The target is a GGDEF domain-containing protein from Gammaproteobacteria.

Target sequence: LFQFLERLLAEKAGKSPVAVLMLDLDRFKPINDQHGHPAGDAVLYAIAERLSACVSQDDTVARMGGDEFPLLLPSQGDREIALKRAIQVAELILGRLARPFPLEGREFFVTASIGVALS

Starting nanobody, numbered sequentially along the chain: QVQLQESGGGLVQAGGSLRLSCAASGSTSGIFRYGWYRQAPGKQRELVAVILGGTPNYADSVKGRFTISRDNAKNTVYLQMDSLRPEDTAVYYCNALSLKGTLQRYWGQGTQVTVSS

In silico complex, binder last:
């Protein structure tokens, strides 16, 4: 787990800070347990689509395990600018994930927890 | 890596039809979403249609006239465009989202659609 993050950070390491968002999906296991893995996969892809709309081309969205998405947000500015953007992106993500996921004639509800750190 | 190649553009009279194709090649197994975008001169690129896990969605301006579909066996996505209007004139781009470790976005080179009155 840490080795994957270390590789991603090493690829982005440089003079400028990199913000790391650790997105953890709440209560994702019950979706798989109640509706099967194909439904869980459909929800994960729908989440990935919404995340893609919250970030820029310079940002990295990755998936670790079944329900974790680390995001790396490089900054051109100092640590304060990097943190401000990271918080804005985190709030945008939480807002976008709060909307229901209408898949296969059902609505799925997923919430998430996001940790923010600077490199 | 994924390569996207559009085809099927051209000149058509208003009211006519065109079918665009987008063939995907390379490491296509991670693709979970295809989309069609368009860009008219002097305007921003805009979403036309997407297909996510077999479910299509459309921009309001094309609902009822355009249909997105995919053929998984051929790794090809289509945009059937009916009842074309001069305002549909644009370069149409195929787009794909893939998730294999990291999220990747791919774009085709675009195909010109021109609708004359």
């Amino acid at each position: 787990l840490f080795q994957f993050l270390e590789r991603l950070l090493a690829e982005k390491a440089g003079k400028s800070p990199v913000a790391v968002l650790m997105l953890d999906l709440d209560r994702f296991k019950p979706i798989n347990d109640q509706h099967g893995h194909p439904a869980g996969d459909a929800v994960l892809y729908a989440i990935a689509e919404r995340l893609s709309a919250c970030v820029s081309q310079d940002d990295t969205v990755a998936r670790m395990g079944g329900d974790e998405f680390p995001l790396l947000l490089p900054s051109q500015g100092d640590r304060e600018i990097a943190l401000k953007r990271a918080i804005q992106v985190a709030e945008l993500i939480l807002g976008r994930l709060a909307r229901p996921f209408p898949l296969e004639g059902r609505e799925f509800f997923v919430t998430a927890s996001i940790g923010v750190a600077l490199s | 890596q994924v390569q996207l190649q559009e085809s099927g553009g051209g000149l058509v009279q208003a009211g006519g039809s065109l079918r665009l194709s987008c063939a995907a090649s390379g490491s296509t197994s991670g693709i979970f979403r295809y989309g069609w975008y368009r860009q008219a001169p002097g305007k921003q690129r805009e979403l036309v249609a997407v297909i996510l896990g077999g479910t299509p969605n459309y921009a309001d301006s094309v609902k009822g006239r355009f249909t997105i579909s995919r053929d998984n066996a051929k790794n090809t996505v289509y945009l059937q465009m009916d009842s074309l209007r001069p305002e549909d004139t644009a370069v149409y781009y195929c787009n794909a989202l893939s998730l294999k470790g990291t999220l990747q976005r791919y774009w085709g080179q675009g195909t010109q659609v021109t609708v004359s009155s």

All structures and binding outcomes here are computed predictions, and none has been measured.

## Variant 1: CDR2 and CDR3

The substitutions are T55N+G101Y+T102V+L103I. In the starting nanobody, our parent, Thr55 has no steady contact, while Gly101 and Leu103 form backbone hydrogen bonds with the target's Arg63 and Val61, respectively. Thr102 rests on target Leu8, Thr60 and Ala62, and Leu103 also meets target Ser52.

The variant underperforms in silico. Both backbone bonds survive, Tyr101 reaches target Leu1 and Phe4, Val102 trades Leu8 for Phe4, and Ile103 adds Ala48. These contacts do not explain the decline.

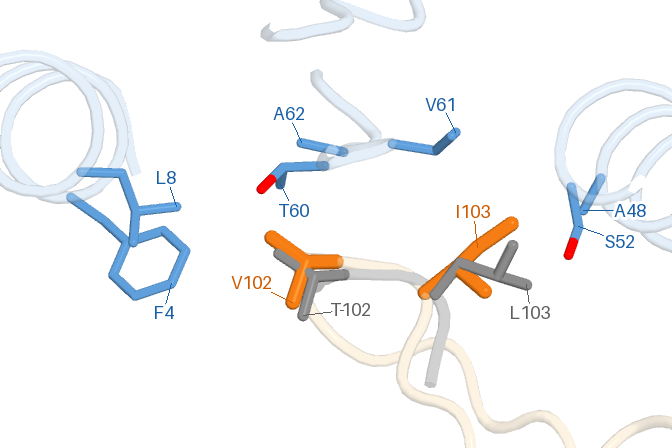
T102V+L103I near target Phe4, Thr60, Val61 and Ala62, with old side chains gray, new ones orange and target residues blue. The close-ups each come from a single predicted structure, whose polar contacts are dashed; the description keeps to bonds found in a majority of the models.

## Variant 2: Around target Glu49

In F32M+R33Y+L97Y+G101E, three of the replaced residues touch target Glu49: Phe32, which also lies against Tyr45 and Ala48; Arg33, through a salt bridge; and Leu97. Gly101 supplies the backbone bond to Arg63.

This is expected to be a much weaker binder, and it has no reliable docked position. Disturbing so much around Glu49 is a plausible cause, though no single substitution can be blamed.

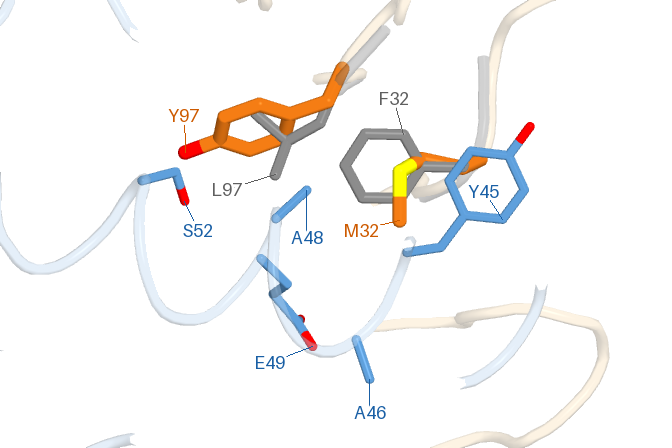
F32M and L97Y laid onto the parent's pose, near target Tyr45, Ala48 and Glu49.

## Variant 3: Position 98

S98A removes a CDR3 hydroxyl that has no lasting contact with the target. Predicted binding is essentially unchanged, so the parent stays. Ala98 makes no steady contact either, and the hydroxyl appears dispensable.

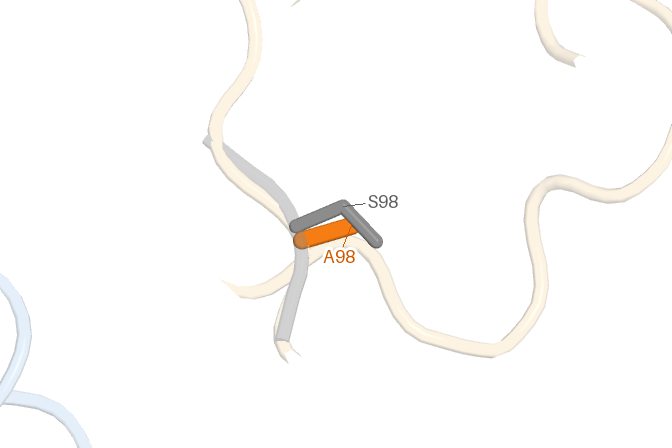
S98A, with no target residue close enough to draw.

## Variant 4: Position 32

F32M alone replaces the ring lying against target Tyr45, Ala48 and Glu49. The variant underperforms badly in silico and cannot be placed with confidence. Methionine is hydrophobic too, so the target's helix probably needs the flat, rigid shape of phenylalanine. This substitution could by itself account for variant 2.

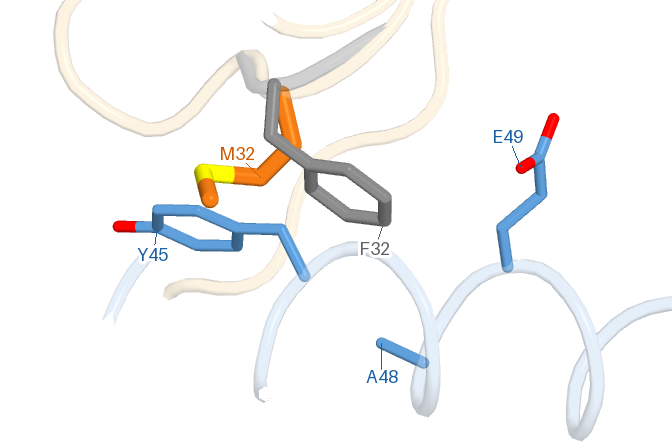
F32M laid onto the parent's pose, beside target Tyr45, Ala48 and Glu49.

## Variant 5: Aromatics at 32, 101 and 103

F32W+G101Y+L103F enlarges the ring beside target Tyr45 and alters both residues that pair with the target's strand at Arg63 and Val61. A much weaker binder is expected, and the docking is uncertain. The added bulk may not fit, but the three effects cannot be separated.

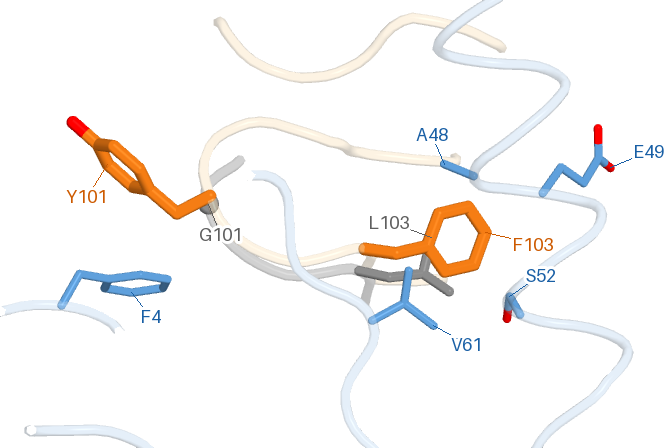
L103F and G101Y near target Phe4, Ala48, Ser52 and Val61.

## Variant 6: Position 105

R105K swaps an arginine that hydrogen-bonds to the backbone of target Ser52. In silico it performs about as well as the parent, which is retained. Lys105 keeps that bond and also leans on Ser52, suggesting that either long, basic donor will serve.

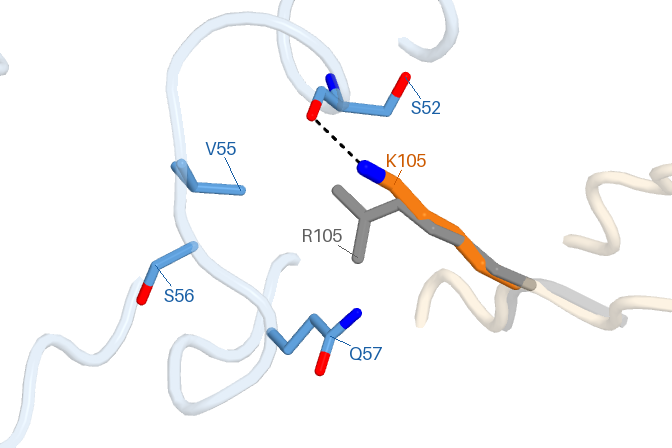
R105K beside target Ser52, Val55, Ser56 and Gln57.

## Variant 7: Position 102

T102W puts an indole where threonine sits against target Leu8, Thr60 and Ala62. The result is expected to be a weaker binder. Trp102 keeps Leu8 and Ala62 and gains Phe4, but loses Thr60. A compact side chain probably fits better against this strand.

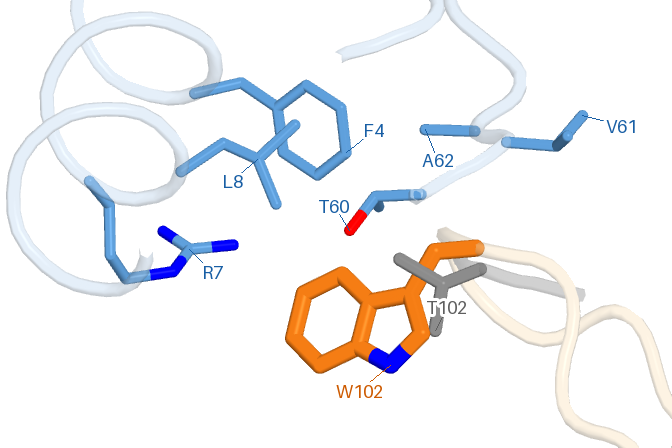
T102W among target Phe4, Leu8, Thr60 and Ala62.

## Variant 8: All three loops

F32Y+L52N+G101W+L103W changes Phe32 beside target Tyr45, Leu52 on target Ala46, and the pair bonded to Arg63 and Val61. It underperforms by a wide margin in silico, with no trustworthy pose. Added polarity against the helix and crowding at the strand are both possible explanations.

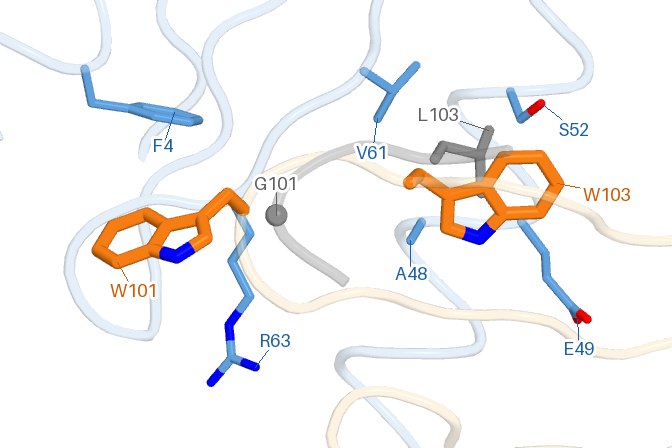
L103W and G101W near target Phe4, Ser52, Val61 and Arg63.

## Variant 9: Positions 32, 101 and 103

F32Y+G101L+L103I adds a hydroxyl to the ring on target Tyr45, Ala48 and Glu49, and puts branched side chains at the two strand-pairing positions. The expectation is a far weaker binder, again without a settled pose. Every variant lacking Phe32 has behaved this way, making F32Y the leading suspect, although it is not isolated.

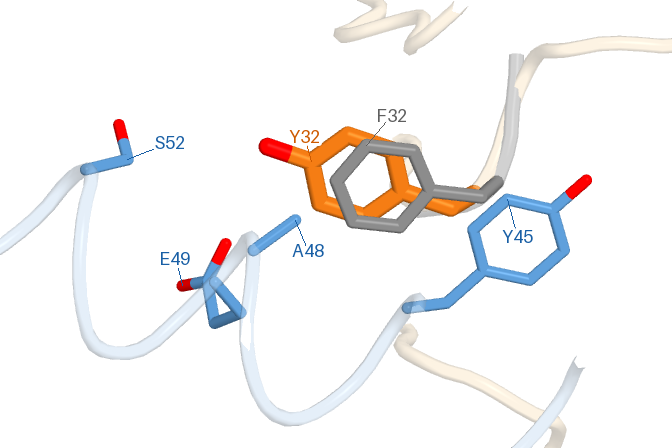
F32Y near target Tyr45, Ala48, Glu49 and Ser52.

## Variant 10: Positions 52, 53 and 101

Before L52F+G53L+G101L, Leu52 touches only target Ala46, Gly53 has no steady partner, and Gly101 offers just its backbone to Arg63.

The variant outperforms the parent in silico and takes its place. Phe52 spreads over target Tyr45, Ala46 and Glu49, Leu53 covers Ala42 and Tyr45, and Leu101 reaches Phe4 while keeping the backbone bond. Burying more nonpolar surface probably helps, though the credit is shared for now.

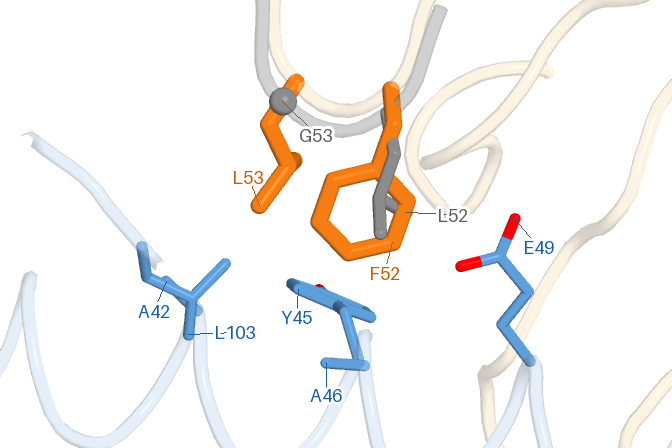
L52F and G53L against target Ala42, Tyr45, Ala46 and Glu49.

## Variant 11: Positions 52, 102 and 103

F52L+T102V+L103I removes the new ring from target Tyr45, Ala46 and Glu49. It also replaces Thr102, now on Thr60 and Ala62, and Leu103, on Ser52 and Val61.

This one is expected to be a much weaker binder. Leu52 loses Tyr45, although Val102 adds Phe4 and Val61, Ile103 adds Ala48, and Arg105 gains a hydrogen bond to Ser52. The lost ring may matter, but T102V+L103I also featured in variant 1, so that pair is suspect too.

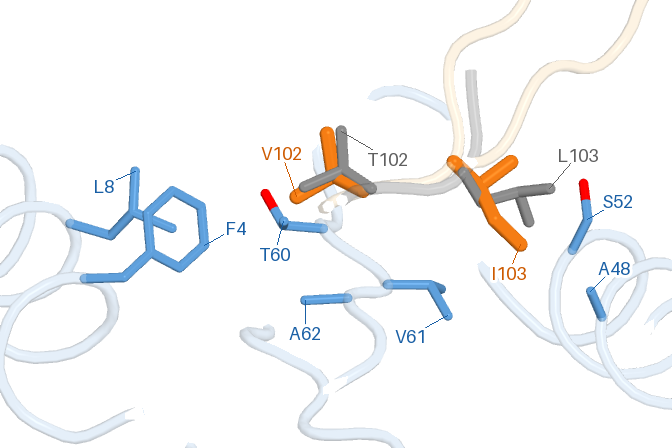
T102V+L103I near target Phe4, Ala48, Thr60, Val61 and Ala62.

## Variant 12: Position 97

L97Y alone replaces the leucine resting on target Glu49. In silico, the variant underperforms severely. The nanobody shifts, Tyr97 only grazes target Ser52, and Phe32 loses Ala48. In this parent, the larger ring seems hard to accommodate without moving the binder.

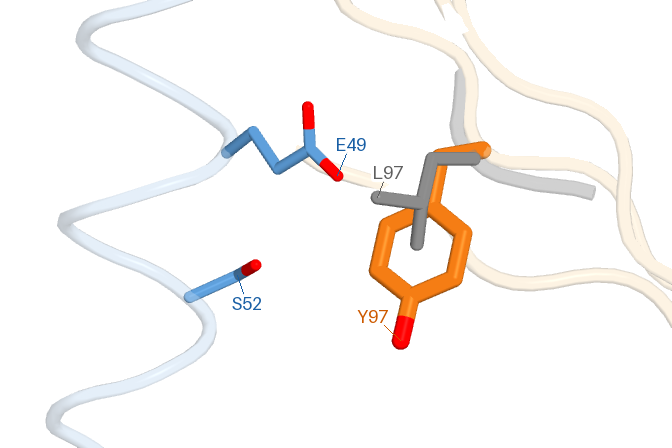
L97Y near target Glu49 and Ser52.

## Variant 13: Positions 52, 57, 97 and 100

F52L+N57T+L97K+K100G replaces Phe52 on the target's Tyr45 helix, Leu97 on Glu49, Asn57, which has no steady contact, and Lys100, which brushes Arg63.

A weaker binder is expected. Lys97 forms a salt bridge with target Glu49 and a hydrogen bond with Ser52, but Leu52 retains only Ala46. The new polar contacts may not repay the lost packing, and both variants with F52L point toward keeping the ring.

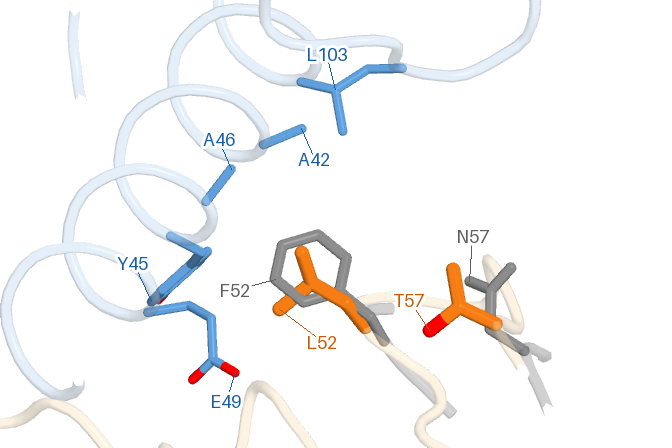
F52L and N57T, with target Tyr45, Ala46 and Glu49.

## Variant 14: Position 53

L53G removes the side chain covering target Ala42 and Tyr45. The variant falls far behind the parent in silico. Gly53 holds neither contact, and Arg105 exchanges its bond to the Ser52 backbone for another to the same residue. This isolates Leu53 as an important contributor, probably through hydrophobic packing, though glycine may also loosen the loop.

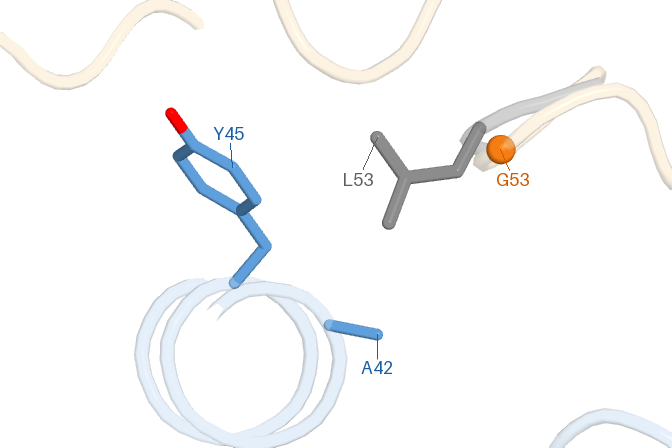
L53G beside target Ala42 and Tyr45.

## Variant 15: Three basic residues

R33G+K100R+R105K alters Arg33, salt-bridged to target Glu49, along with Lys100, which skims Arg63, and Arg105, bonded to Ser52. It is expected to be a far weaker binder, and no dependable pose emerges. R105K was neutral earlier and K100R is conservative, so losing Arg33 is the likeliest cause.

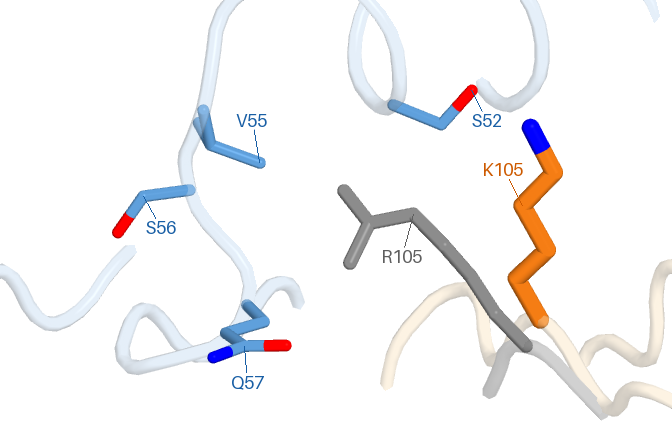
R105K laid onto the parent's pose, near target Ser52, Val55, Ser56 and Gln57.

## Variant 16: Along CDR3

L97Y+L101E+Q104I+R105K replaces Leu97 on target Glu49, Leu101 at Phe4 and Arg63, Gln104 with no steady partner, and Arg105 at Ser52.

The combination outperforms in silico and becomes the parent. Tyr97 now rests on Glu49, and Glu101 keeps both the Phe4 contact and the backbone bond. Ile104 makes no steady contact, Lys105 only brushes Ser52, and Phe32 loses Ala48 and Glu49. The contacts do not explain the gain, but the contrast with variant 12 suggests that tyrosine at 97 depends on the accompanying substitutions.

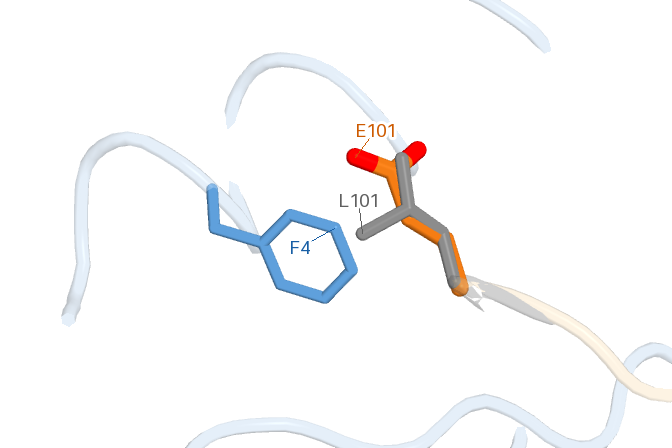
L101E beside target Phe4.

## Variant 17: Positions 32, 55 and 105

F32I+T55H+K105M changes Phe32, now touching only target Tyr45, and two marginal contacts, Thr55 near target Glu104 and Lys105 near Ser52. The variant underperforms heavily in silico, and its placement is unreliable. Phe32 probably still matters despite its smaller footprint, although the other substitutions may contribute.

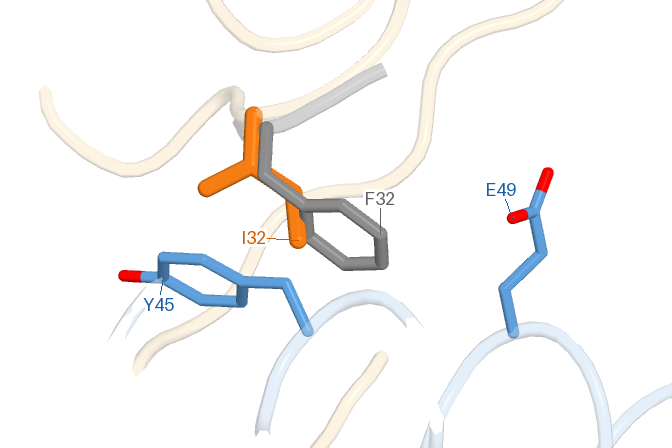
F32I laid onto the parent's pose, beside target Tyr45 and Glu49.

## Variant 18: Position 54

G54T replaces a CDR2 glycine with no steady target contact. The variant is expected to be a stronger binder and is carried forward. Thr54 makes no steady contact either, so direct packing does not explain the gain. It may stiffen the loop that presents Phe52 and Leu53.

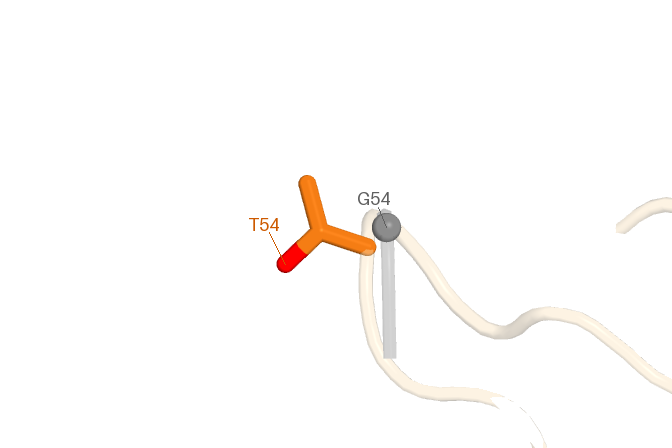
G54T, with no target residue near enough to show.

## What the target wants

Variant 18 is the best design overall. It carries L52F+G53L+G54T+L97Y+G101E+Q104I+R105K, has a confidently modelled interface, and far outperforms the starting nanobody in silico.

Its sequence: QVQLQESGGGLVQAGGSLRLSCAASGSTSGIFRYGWYRQAPGKQRELVAVIFLTTPNYADSVKGRFTISRDNAKNTVYLQMDSLRPEDTAVYYCNAYSLKETLIKYWGQGTQVTVSS

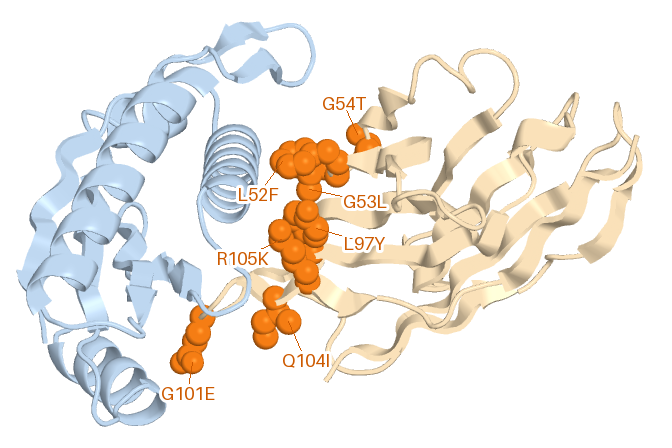
The final complex, with the target pale blue, the binder pale orange and side chains that differ from the start as orange spheres.

On the target's helix, the predictions favor hydrophobic cover around Tyr45 from binder Phe32, Phe52 and Leu53, with Leu53 also covering Ala42 and Phe52 reaching Ala46 and the target's own Leu103. Binder Leu99, never varied, touches Tyr45 and Arg63. Target Glu49 takes a salt bridge from Arg33 and packing from Tyr97, a residue favored only alongside other CDR3 substitutions.

Along the target's strand, the predictions favor keeping the backbone bonds from binder positions 101 and 103 to Arg63 and Val61. Compact Thr102 suits Thr60 and Ala62, and binder Leu103 fits against Ala48, Ser52 and Val61. Position 101 accepts varied side chains beside target Phe4, and in the final model Glu101 also forms a salt bridge with Arg7. Away from the contacts, threonine is preferred to glycine at binder position 54.

The predictions argue against replacing Phe32, returning to glycine at 53, or putting tryptophan at 102. Less directly, since these came only in combinations, they also disfavor losing Arg33, Phe52 or the binder's Leu103. Extra contacts alone are a poor guide, as several variants gain them and still underperform in silico.